Antibody Fv substitutions against SutR

The target was the HTH-type transcriptional regulator SutR from Hyphomicrobiales.

Target sequence (residues cited without a prefix): MNKAGEIEQETQQVAEAIGRDVRALRRARGLTLQALADKINRSVGYVSQIERGISNLGVDDLRKLGAALNVPIGFFLEHHDADPADRGIVVRAEARRKVGSREEGFSEELLSPDMTGSFEMLRTEIAPGATSKHLIHRPTEEAAFLVRGALEIWVEDRHYKLEPGDAFRFHDQNVRWHNPTDEPAILVWVVAPPVY

Starting Fv (heavy chain H: and light chain L:, each numbered sequentially): VH: EVQLVESGGGLMRPGGSLKLSCAASGFTLSDYYMSWVRQTPEKRLEWVAYISLSGSLTYYADTEKGRFTISRDNAKNTLYLQLSSLKIEDTAMYYCVREDDDLIKWDYWGQGTSVTVSS VL: DIKMTQSPSSMYASLGERVTFTCKASQDIEGLLSWFQQRPGKSPKTLIYRADKLADGVPSRFSGSGSGQDYSLTISSLEYEDMGVYFCLQLFNLPFTFGGGTKLELK

Co-folded model of the target and the binder:
Amino acid sequence: MNKAGEIEQETQQVAEAIGRDVRALRRARGLTLQALADKINRSVGYVSQIERGISNLGVDDLRKLGAALNVPIGFFLEHHDADPADRGIVVRAEARRKVGSREEGFSEELLSPDMTGSFEMLRTEIAPGATSKHLIHRPTEEAAFLVRGALEIWVEDRHYKLEPGDAFRFHDQNVRWHNPTDEPAILVWVVAPPVY
Amino acid sequence: EVQLVESGGGLMRPGGSLKLSCAASGFTLSDYYMSWVRQTPEKRLEWVAYISLSGSLTYYADTEKGRFTISRDNAKNTLYLQLSSLKIEDTAMYYCVREDDDLIKWDYWGQGTSVTVSS
Amino acid sequence: DIKMTQSPSSMYASLGERVTFTCKASQDIEGLLSWFQQRPGKSPKTLIYRADKLADGVPSRFSGSGSGQDYSLTISSLEYEDMGVYFCLQLFNLPFTFGGGTKLELK
């Protein structure tokens, strides 16, 4: 019975980790349990069971969740093989988890080791010529540091042109962006509080 | 009519073992998530264990982990709780509880079976 | 673990009186809270699920409300059969945890 118990415990740990990620992403996207359930054509109880880590979760459901939460399916699976010595502390450049985006030309990688900290830290890349199609608004405080390239931003109706080394901050405000150059813009972006 | 009937309780000494049963009628057990809950002599309610539809996922309160085993026999429409290494603080009325997981609702409780652990 | 704190621990009330019990969670449980009634000598019975939804067969004098960390159960007009102990339960995270109960007694 020891091997069966060990296998069961590892399966439960994976389910719990996926459930925590689903809840964190759902809250980050401003979705209620009901709204996510509707998006994946499941009951609210089904979503709750997933988030509590007490439901069997198949590949098809992971795909639906990824689509609904705008992350690739690998987001849920990639940290199972991470070096145990790094977990919770170090995120290696080659092991960053990719976060999907609704905006063309806007991509993000998670720099935080998980979503349990006081904030989320992201590496953001904005492709040459890319422009936001939607106002970005979250009930969060957000800050960013332009590492490379150039970027134009609008916070509400105020317009700013940024160069490498510039930083900006906003709280619960509408934001738009545009990369006016033929080079990518690279930012470190911080969002607080964390999403649960 | 939905009914849950627990049995298998009794008087035990510390270190003993018991297997509790919960016989379900009026519904198909395999369609529902199930829990065991206990009520102490001080009347506090404590969740003990939870089991998924197939039985593939089980969860336990920290104080019972490694000592108790929840299981189900869907062919017999019966839920089980194996109690091992019993302690005096395990003295309680033990209930099985059905969950309508679509609604996140515990909708039926059994009548309870009494477990007393004393030296 | 999510701690559930019920208050008061007990109360006396008269027939026809409006009574309210409270349950506070140690963190946001997003409305995944149930209320149970236990009459003397009986097993618990579900009254409310998901904070404000009435379980089948429960009289309309019972209502639940609340969100986040703060929840309440109200009996609009107390009847003799309402005597007993009332418990809250969070189903948001494992381990599932109950409040300590509120004992309701008639004056």

All structures and binding outcomes here are computed predictions, with no affinity measurements behind them.

Step 1. The starting design, serving as the parent, received Y to D at position H:50, Y to G at position H:59 and N to D at position L:93. In CDR-H2, H:Y50 had hydrogen-bonded to Q49 and rested against I54, while H:Y59 had contacted Q12 and I54 and bonded to the backbone of G53. L:N93, in CDR-L3, had hydrogen-bonded to R23. The combination was predicted to impair binding severely, and the parent was kept. The variant could not be placed reliably on the target. Stripping the aromatic rings from around hydrophobic I54 was a plausible cause, though no substitution was tested separately.

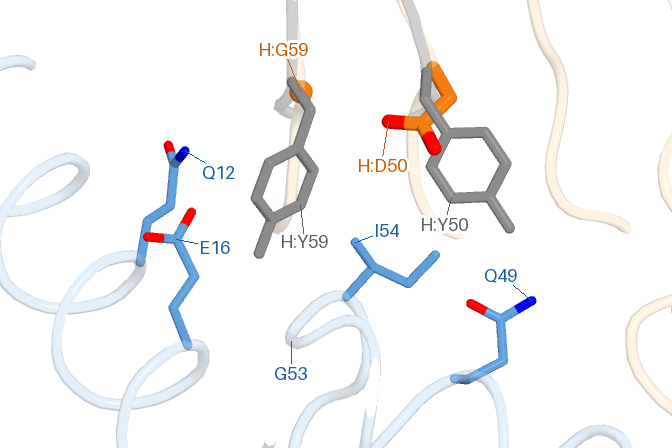
H:Y59G and H:Y50D overlaid on the parent's pose near Q12, Q49, G53 and I54, with old side chains in gray, new ones in orange and target residues in blue. Throughout, dashed lines are the polar contacts of just the one model drawn; only those that persist from model to model count as bonds in the text.

Step 2. The substitutions were S to R at position H:56, L to I at position H:57 and E to D at position L:30. H:S56 had hydrogen-bonded to N56, and H:L57 had lain along the target loop at I54, S55 and N56. In CDR-L1, L:E30 had formed salt bridges with R26 and R27. Predicted affinity decreased sharply, so the parent stayed. No dependable binding pose emerged. Arginine may have been too large for the serine's place, isoleucine branches closer to the backbone than leucine, and aspartate has less reach than glutamate; any of these could have contributed.

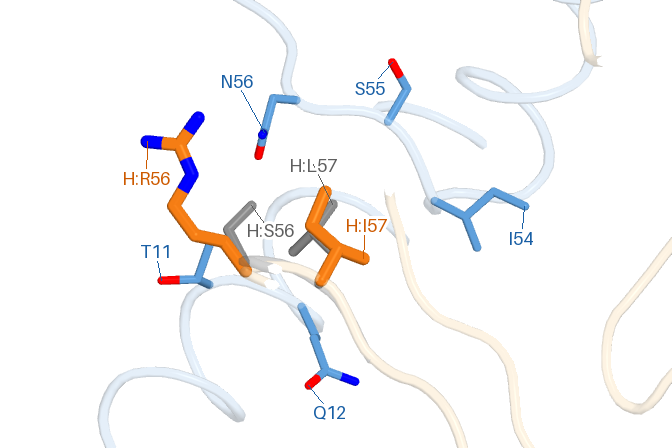
H:L57I and H:S56R superimposed on the parent's pose, beside I54, S55 and N56.

Step 3. T to Y at position H:58 was paired with D to E at position H:102. H:T58 had hydrogen-bonded to E8 and, through its backbone, to Q12, both in a target helix. H:D102, in CDR-H3, had touched and hydrogen-bonded to S43. The modelled interface improved, and this variant became the parent. H:Y58 kept the threonine's bonds and added packing against E8 and Q12. H:E102 lay against S43 without the earlier hydrogen bond and made a backbone-to-backbone bond with G45. Elsewhere, H:Y33 gained a bond to the I54 backbone, while H:Y50 lost its bond to Q49 and L:L94 moved off I54. The added packing and backbone bonds probably outweighed the losses, but the gain could not be assigned to either substitution.

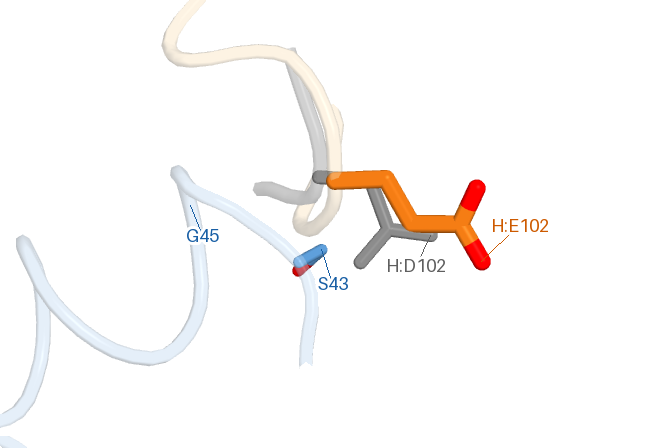
H:D102E with target residues S43 and G45.

Step 4. This step combined L to F at position H:57 with E to W at position H:99. In the parent, H:L57 was nestled between helix residues T11, Q12 and A15 and loop residues I54, S55 and N56. H:E99, in CDR-H3, formed a salt bridge with R52. The pair was predicted to impair binding greatly and was dropped. The model found no convincing placement for the variant. Tryptophan could not offer R52 an opposite charge, and both new side chains added bulk where there may have been little room.

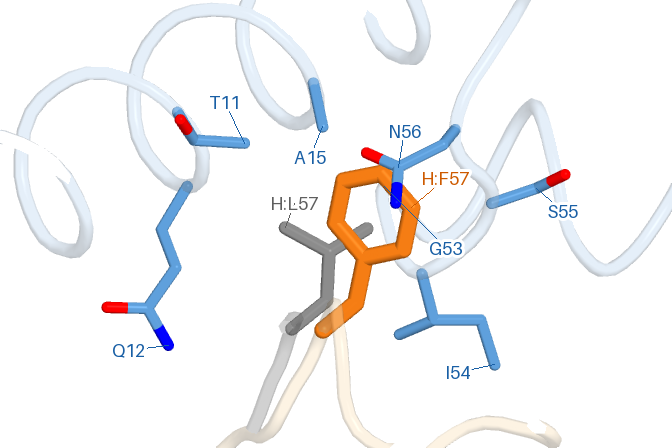
H:L57F laid onto the parent's pose among T11, Q12, A15 and the G53 to N56 loop.

Step 5. The only substitution was E to Q at position L:30, where the glutamate had paired with R26 and R27 on a target helix. Predicted affinity fell steeply, and the parent was retained. The variant's binding position was too uncertain for contacts to be read. Glutamine has nearly the size and shape of glutamate but no charge, so the result suggested that these arginines needed an acidic partner and that hydrogen bonding alone was not enough.

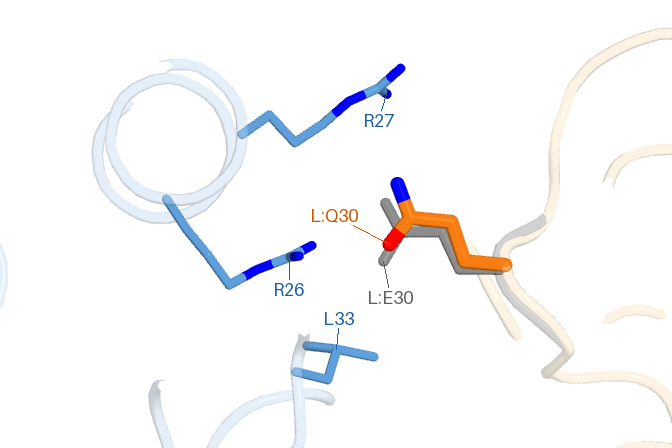
L:E30Q overlaid on the parent's pose, with R26, R27 and L33.

Step 6. Y to K at position H:50 was made together with R to H at position L:50 and F to L at position L:96. H:Y50 had been in contact with I54, L:R50 of CDR-L2 with V44, and L:F96 of CDR-L3 with R52. The modelled interface deteriorated badly, leaving the parent in place. No credible complex was obtained. Lysine would have brought a positive charge next to hydrophobic I54 and near R52, and leucine removed an aromatic face of the kind that suits arginine. Their effects could not be separated from that of the histidine.

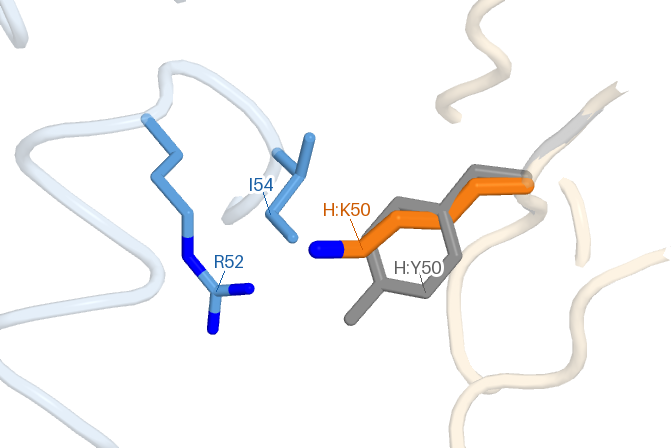
H:Y50K superimposed on the parent's pose near R52 and I54.

Step 7. In CDR-H1, Y to F at position H:33 was tried alone. The tyrosine had packed against Q49 and I54 and hydrogen-bonded to both Q49 and the I54 backbone. Removing its hydroxyl was predicted to impair binding drastically, and the substitution was discarded. The variant had no well-defined pose. Since phenylalanine kept the ring, the likely explanation was that this position needed a polar group able to bond to the target.

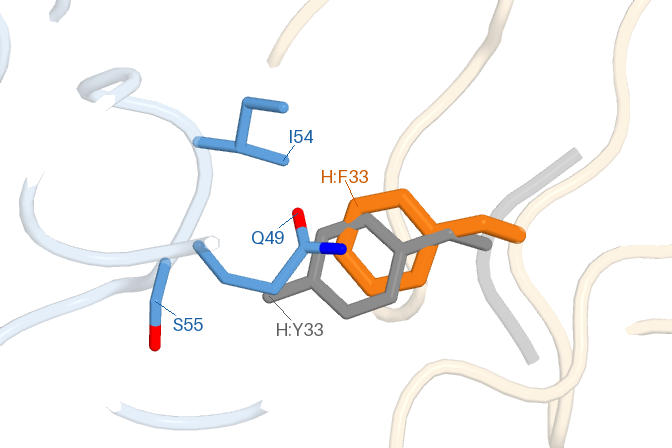
H:Y33F with Q49, I54 and S55.

Step 8. L to N at position H:57 came with D to S at position H:101. The leucine had filled the space between the T11 to A15 stretch of helix and the I54 to N56 loop. H:D101, in CDR-H3, had only grazed S43, G45, Y46 and Q49. Predicted affinity decreased by a wide margin, and the parent stood. The variant could not be positioned with confidence. Asparagine is close to leucine in size but polar, a poor match for A15 and I54. That made it the likelier cause, given how little the aspartate had touched, although it was not isolated.

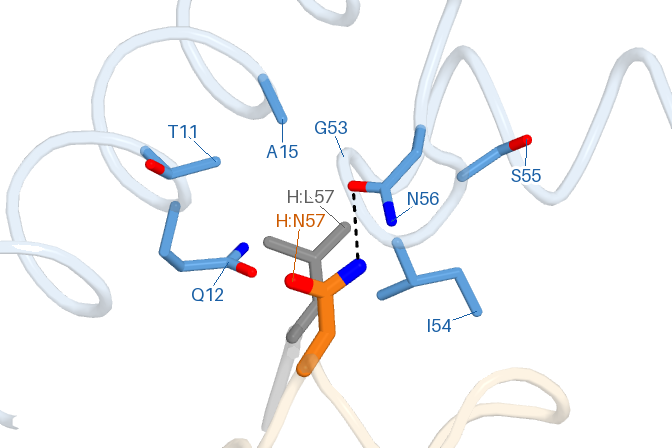
H:L57N among T11, Q12, A15, I54, S55 and N56.

Step 9. The substitutions were Y to W at position H:33, E to K at position L:30 and F to S at position L:92. H:Y33 had bonded to Q49 and the I54 backbone, and L:E30 had paired with R26 and R27. L:F92, in CDR-L3, had leaned on R23 and bonded to it through its backbone. The modelled interface deteriorated severely, and nothing was carried forward. No trustworthy pose was found. Because merely neutralizing L:30 had been so costly in step 5, a positive charge facing the arginines could have been sufficient cause. Tryptophan also lacked the hydroxyl implicated in step 7.

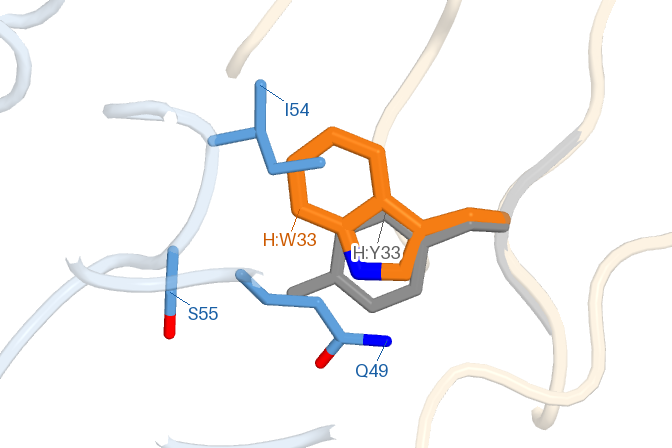
H:Y33W laid onto the parent's pose beside Q49, I54 and S55.

Step 10. D to E at position H:101 was combined with L to D at position L:32 and F to I at position L:96. H:D101 had made only glancing contact around S43 and Q49. L:L32, in CDR-L1, had sat against the target's L33, and L:F96 against R52. This set was predicted to impair binding heavily, so the parent was unchanged. Its placement on the target was unresolved. Aspartate would have put a charge into a leucine-to-leucine contact, and the ring beside R52 was removed, as in step 6. Both were plausible causes, but neither was isolated.

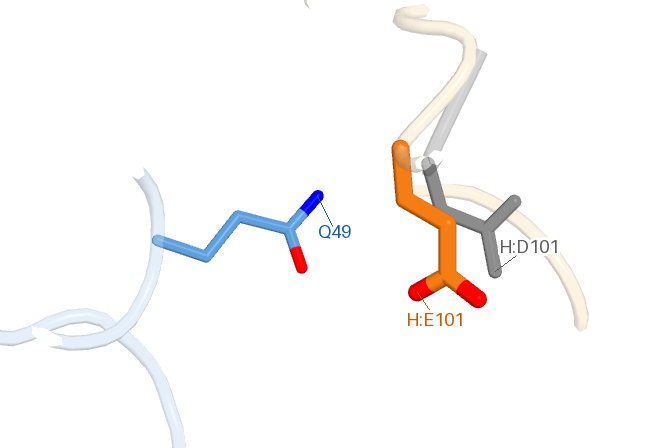
H:D101E overlaid on the parent's pose next to Q49.

Step 11. Y to I at position H:50 was the sole substitution. The tyrosine had packed against I54 but had not bonded to Q49 since step 3. Predicted affinity increased greatly, and the variant became the parent. H:I50 kept the contact with I54, and L:L94 settled against R52 and I54. H:Y58 stopped packing on E8, and H:Y59 drew away from E16. A smaller hydrophobic side chain probably matched I54 better and let the light chain close in. This reading also fitted the charged replacements in steps 1 and 6, and indicated that a ring was not required here.

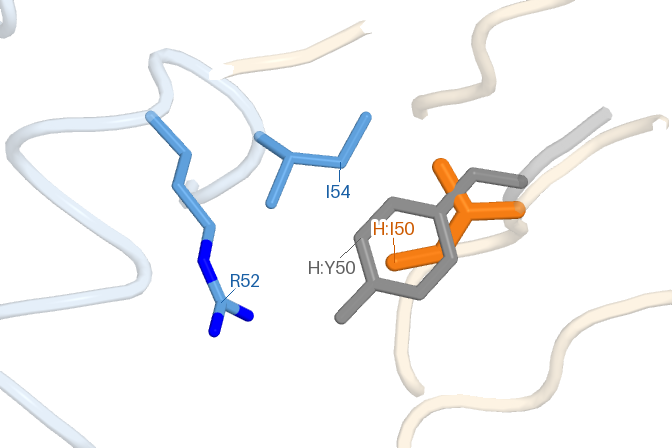
H:Y50I with R52 and I54.

Step 12. Y to T at position H:58, a return to the starting residue, was paired with D to G at position H:101. H:Y58 had hydrogen-bonded to E8, lain against Q12 and bonded to Q12 through its backbone. H:D101 had just brushed S43. Predicted affinity was essentially unchanged, and the parent was kept. H:T58 retained only the backbone bond, and H:G101 lightly touched S43, G45 and Y46. Neither original side chain appeared essential in this parent, unless the substitutions had offsetting effects.

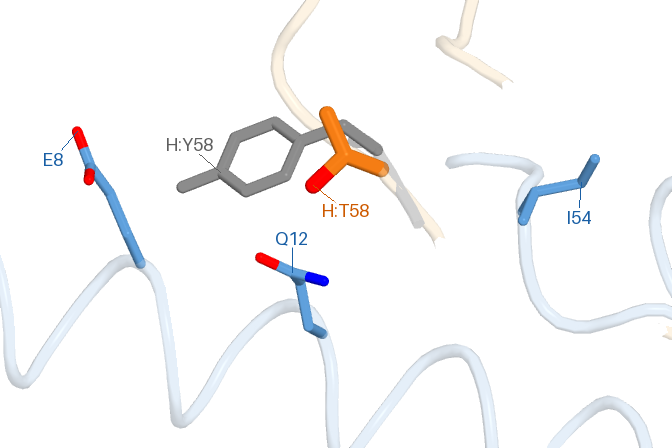
H:Y58T with E8, Q12 and I54.

Step 13. L to Y at position H:57 was tested alone. The leucine had contacted T11, Q12, A15, I54, S55 and N56. The substitution was predicted to impair binding and was not adopted. Tyrosine touched the same residues, but H:S56 lost its hydrogen bond to N56 and L:L94 lost contact with R52. The larger ring probably nudged the surrounding interface out of position. Together with the isoleucine, phenylalanine and asparagine variants, which all carried other substitutions, this suggested a site suited to both leucine's shape and its hydrophobicity.

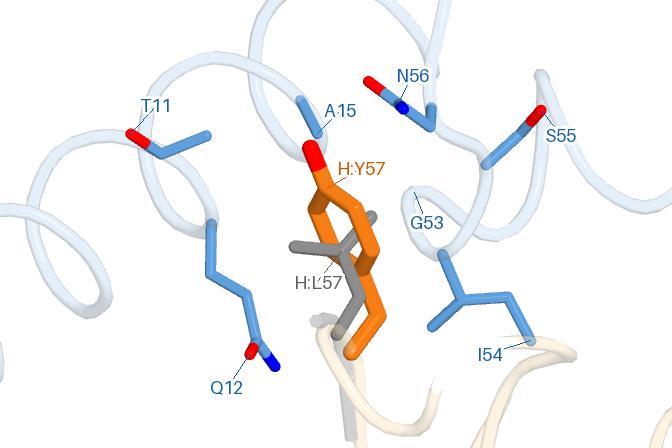
H:L57Y among T11, Q12, A15 and the G53 to N56 loop.

Step 14. Y to N at position H:33 was combined with D to G at position H:101 and N to E at position L:93. In this parent, H:Y33 packed against Q49 and I54 and bonded to the I54 backbone. H:D101 skimmed S43, and L:N93 hydrogen-bonded to R23. The modelled interface improved, making this variant the parent. H:N33 hydrogen-bonded to Q49, L:E93 formed a salt bridge with R23, and H:G101 made only slight contact with G45 and Q49. H:S54 gained a bond to N56, and H:Y59 regained contact with E16 and bonded to the G53 backbone. The bonds from H:E99 to Q49 and from the L:L91 backbone to R52 were lost, as was the packing of H:E102 on S43. The new charge pair and a compact polar group at H:33 may both have helped, but their shares were unknown.

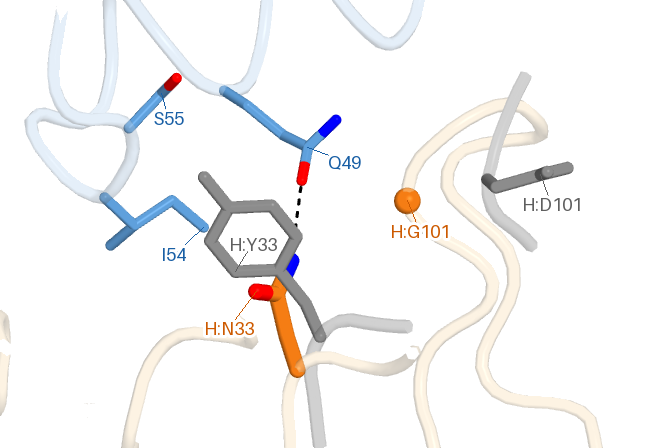
H:Y33N and H:D101G with Q49, I54 and S55.

Step 15. The substitution was F to S at position L:92, where the phenylalanine had rested on R23 and bonded to it through its backbone. The modelled interface held about steady, and the parent was retained. Serine kept the backbone bond but not the packing, and L:E30 came close to the like-charged E51. The ring apparently contributed little, which also made this substitution an unlikely cause of the loss in step 9.

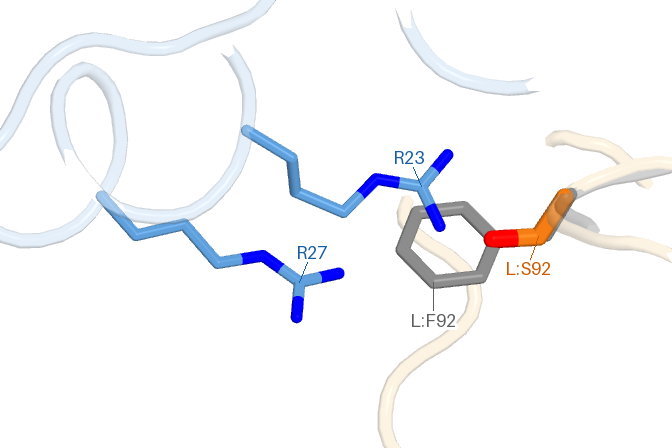
L:F92S with R23 and R27.

The best design overall came from step 14, with a confidently modelled interface and a predicted affinity far above that of the start. It carried H:T58Y and H:D102E from step 3, H:Y50I from step 11, and H:Y33N, H:D101G and L:N93E from step 14.

Final Fv: VH: EVQLVESGGGLMRPGGSLKLSCAASGFTLSDYNMSWVRQTPEKRLEWVAIISLSGSLYYYADTEKGRFTISRDNAKNTLYLQLSSLKIEDTAMYYCVREDGELIKWDYWGQGTSVTVSS VL: DIKMTQSPSSMYASLGERVTFTCKASQDIEGLLSWFQQRPGKSPKTLIYRADKLADGVPSRFSGSGSGQDYSLTISSLEYEDMGVYFCLQLFELPFTFGGGTKLELK

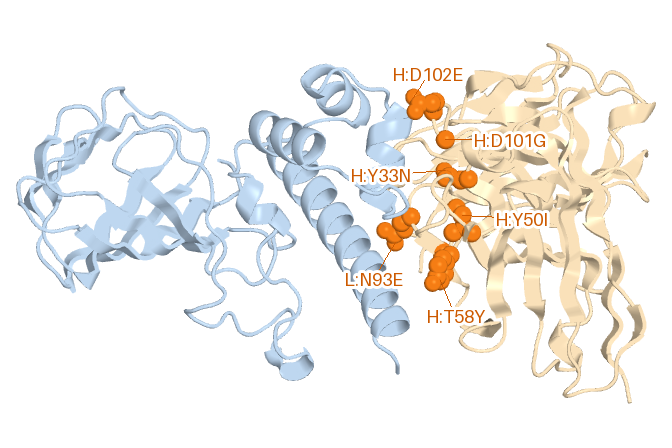
The whole final complex, with the target in pale blue, the binder in pale orange and side chains that differ from the start as orange spheres.

The predictions favored a binder that met the target's arginines with acidic side chains and covered I54 with moderately sized hydrophobic ones. The clearest evidence, from single substitutions, supported glutamate at L:30 facing R26 and R27, isoleucine at H:50 against I54, leucine at H:57 between helix and loop, and a hydrogen-bonding group at H:33 near Q49. Glutamates at H:99 and L:93, paired with R52 and R23, fitted the same pattern but were never tested alone. The same caveat applied to H:Y59 beside I54, L:L32 against the target's L33 and L:F96 against R52. Positions H:58, H:101 and L:92 appeared more tolerant, with H:58 and L:92 bonding through their backbones. The predictions argued against losing the negative charge at L:30, putting phenylalanine at H:33 or enlarging H:57 to an aromatic residue, and, less directly, against placing charged side chains at the hydrophobic contacts of H:50 and L:32.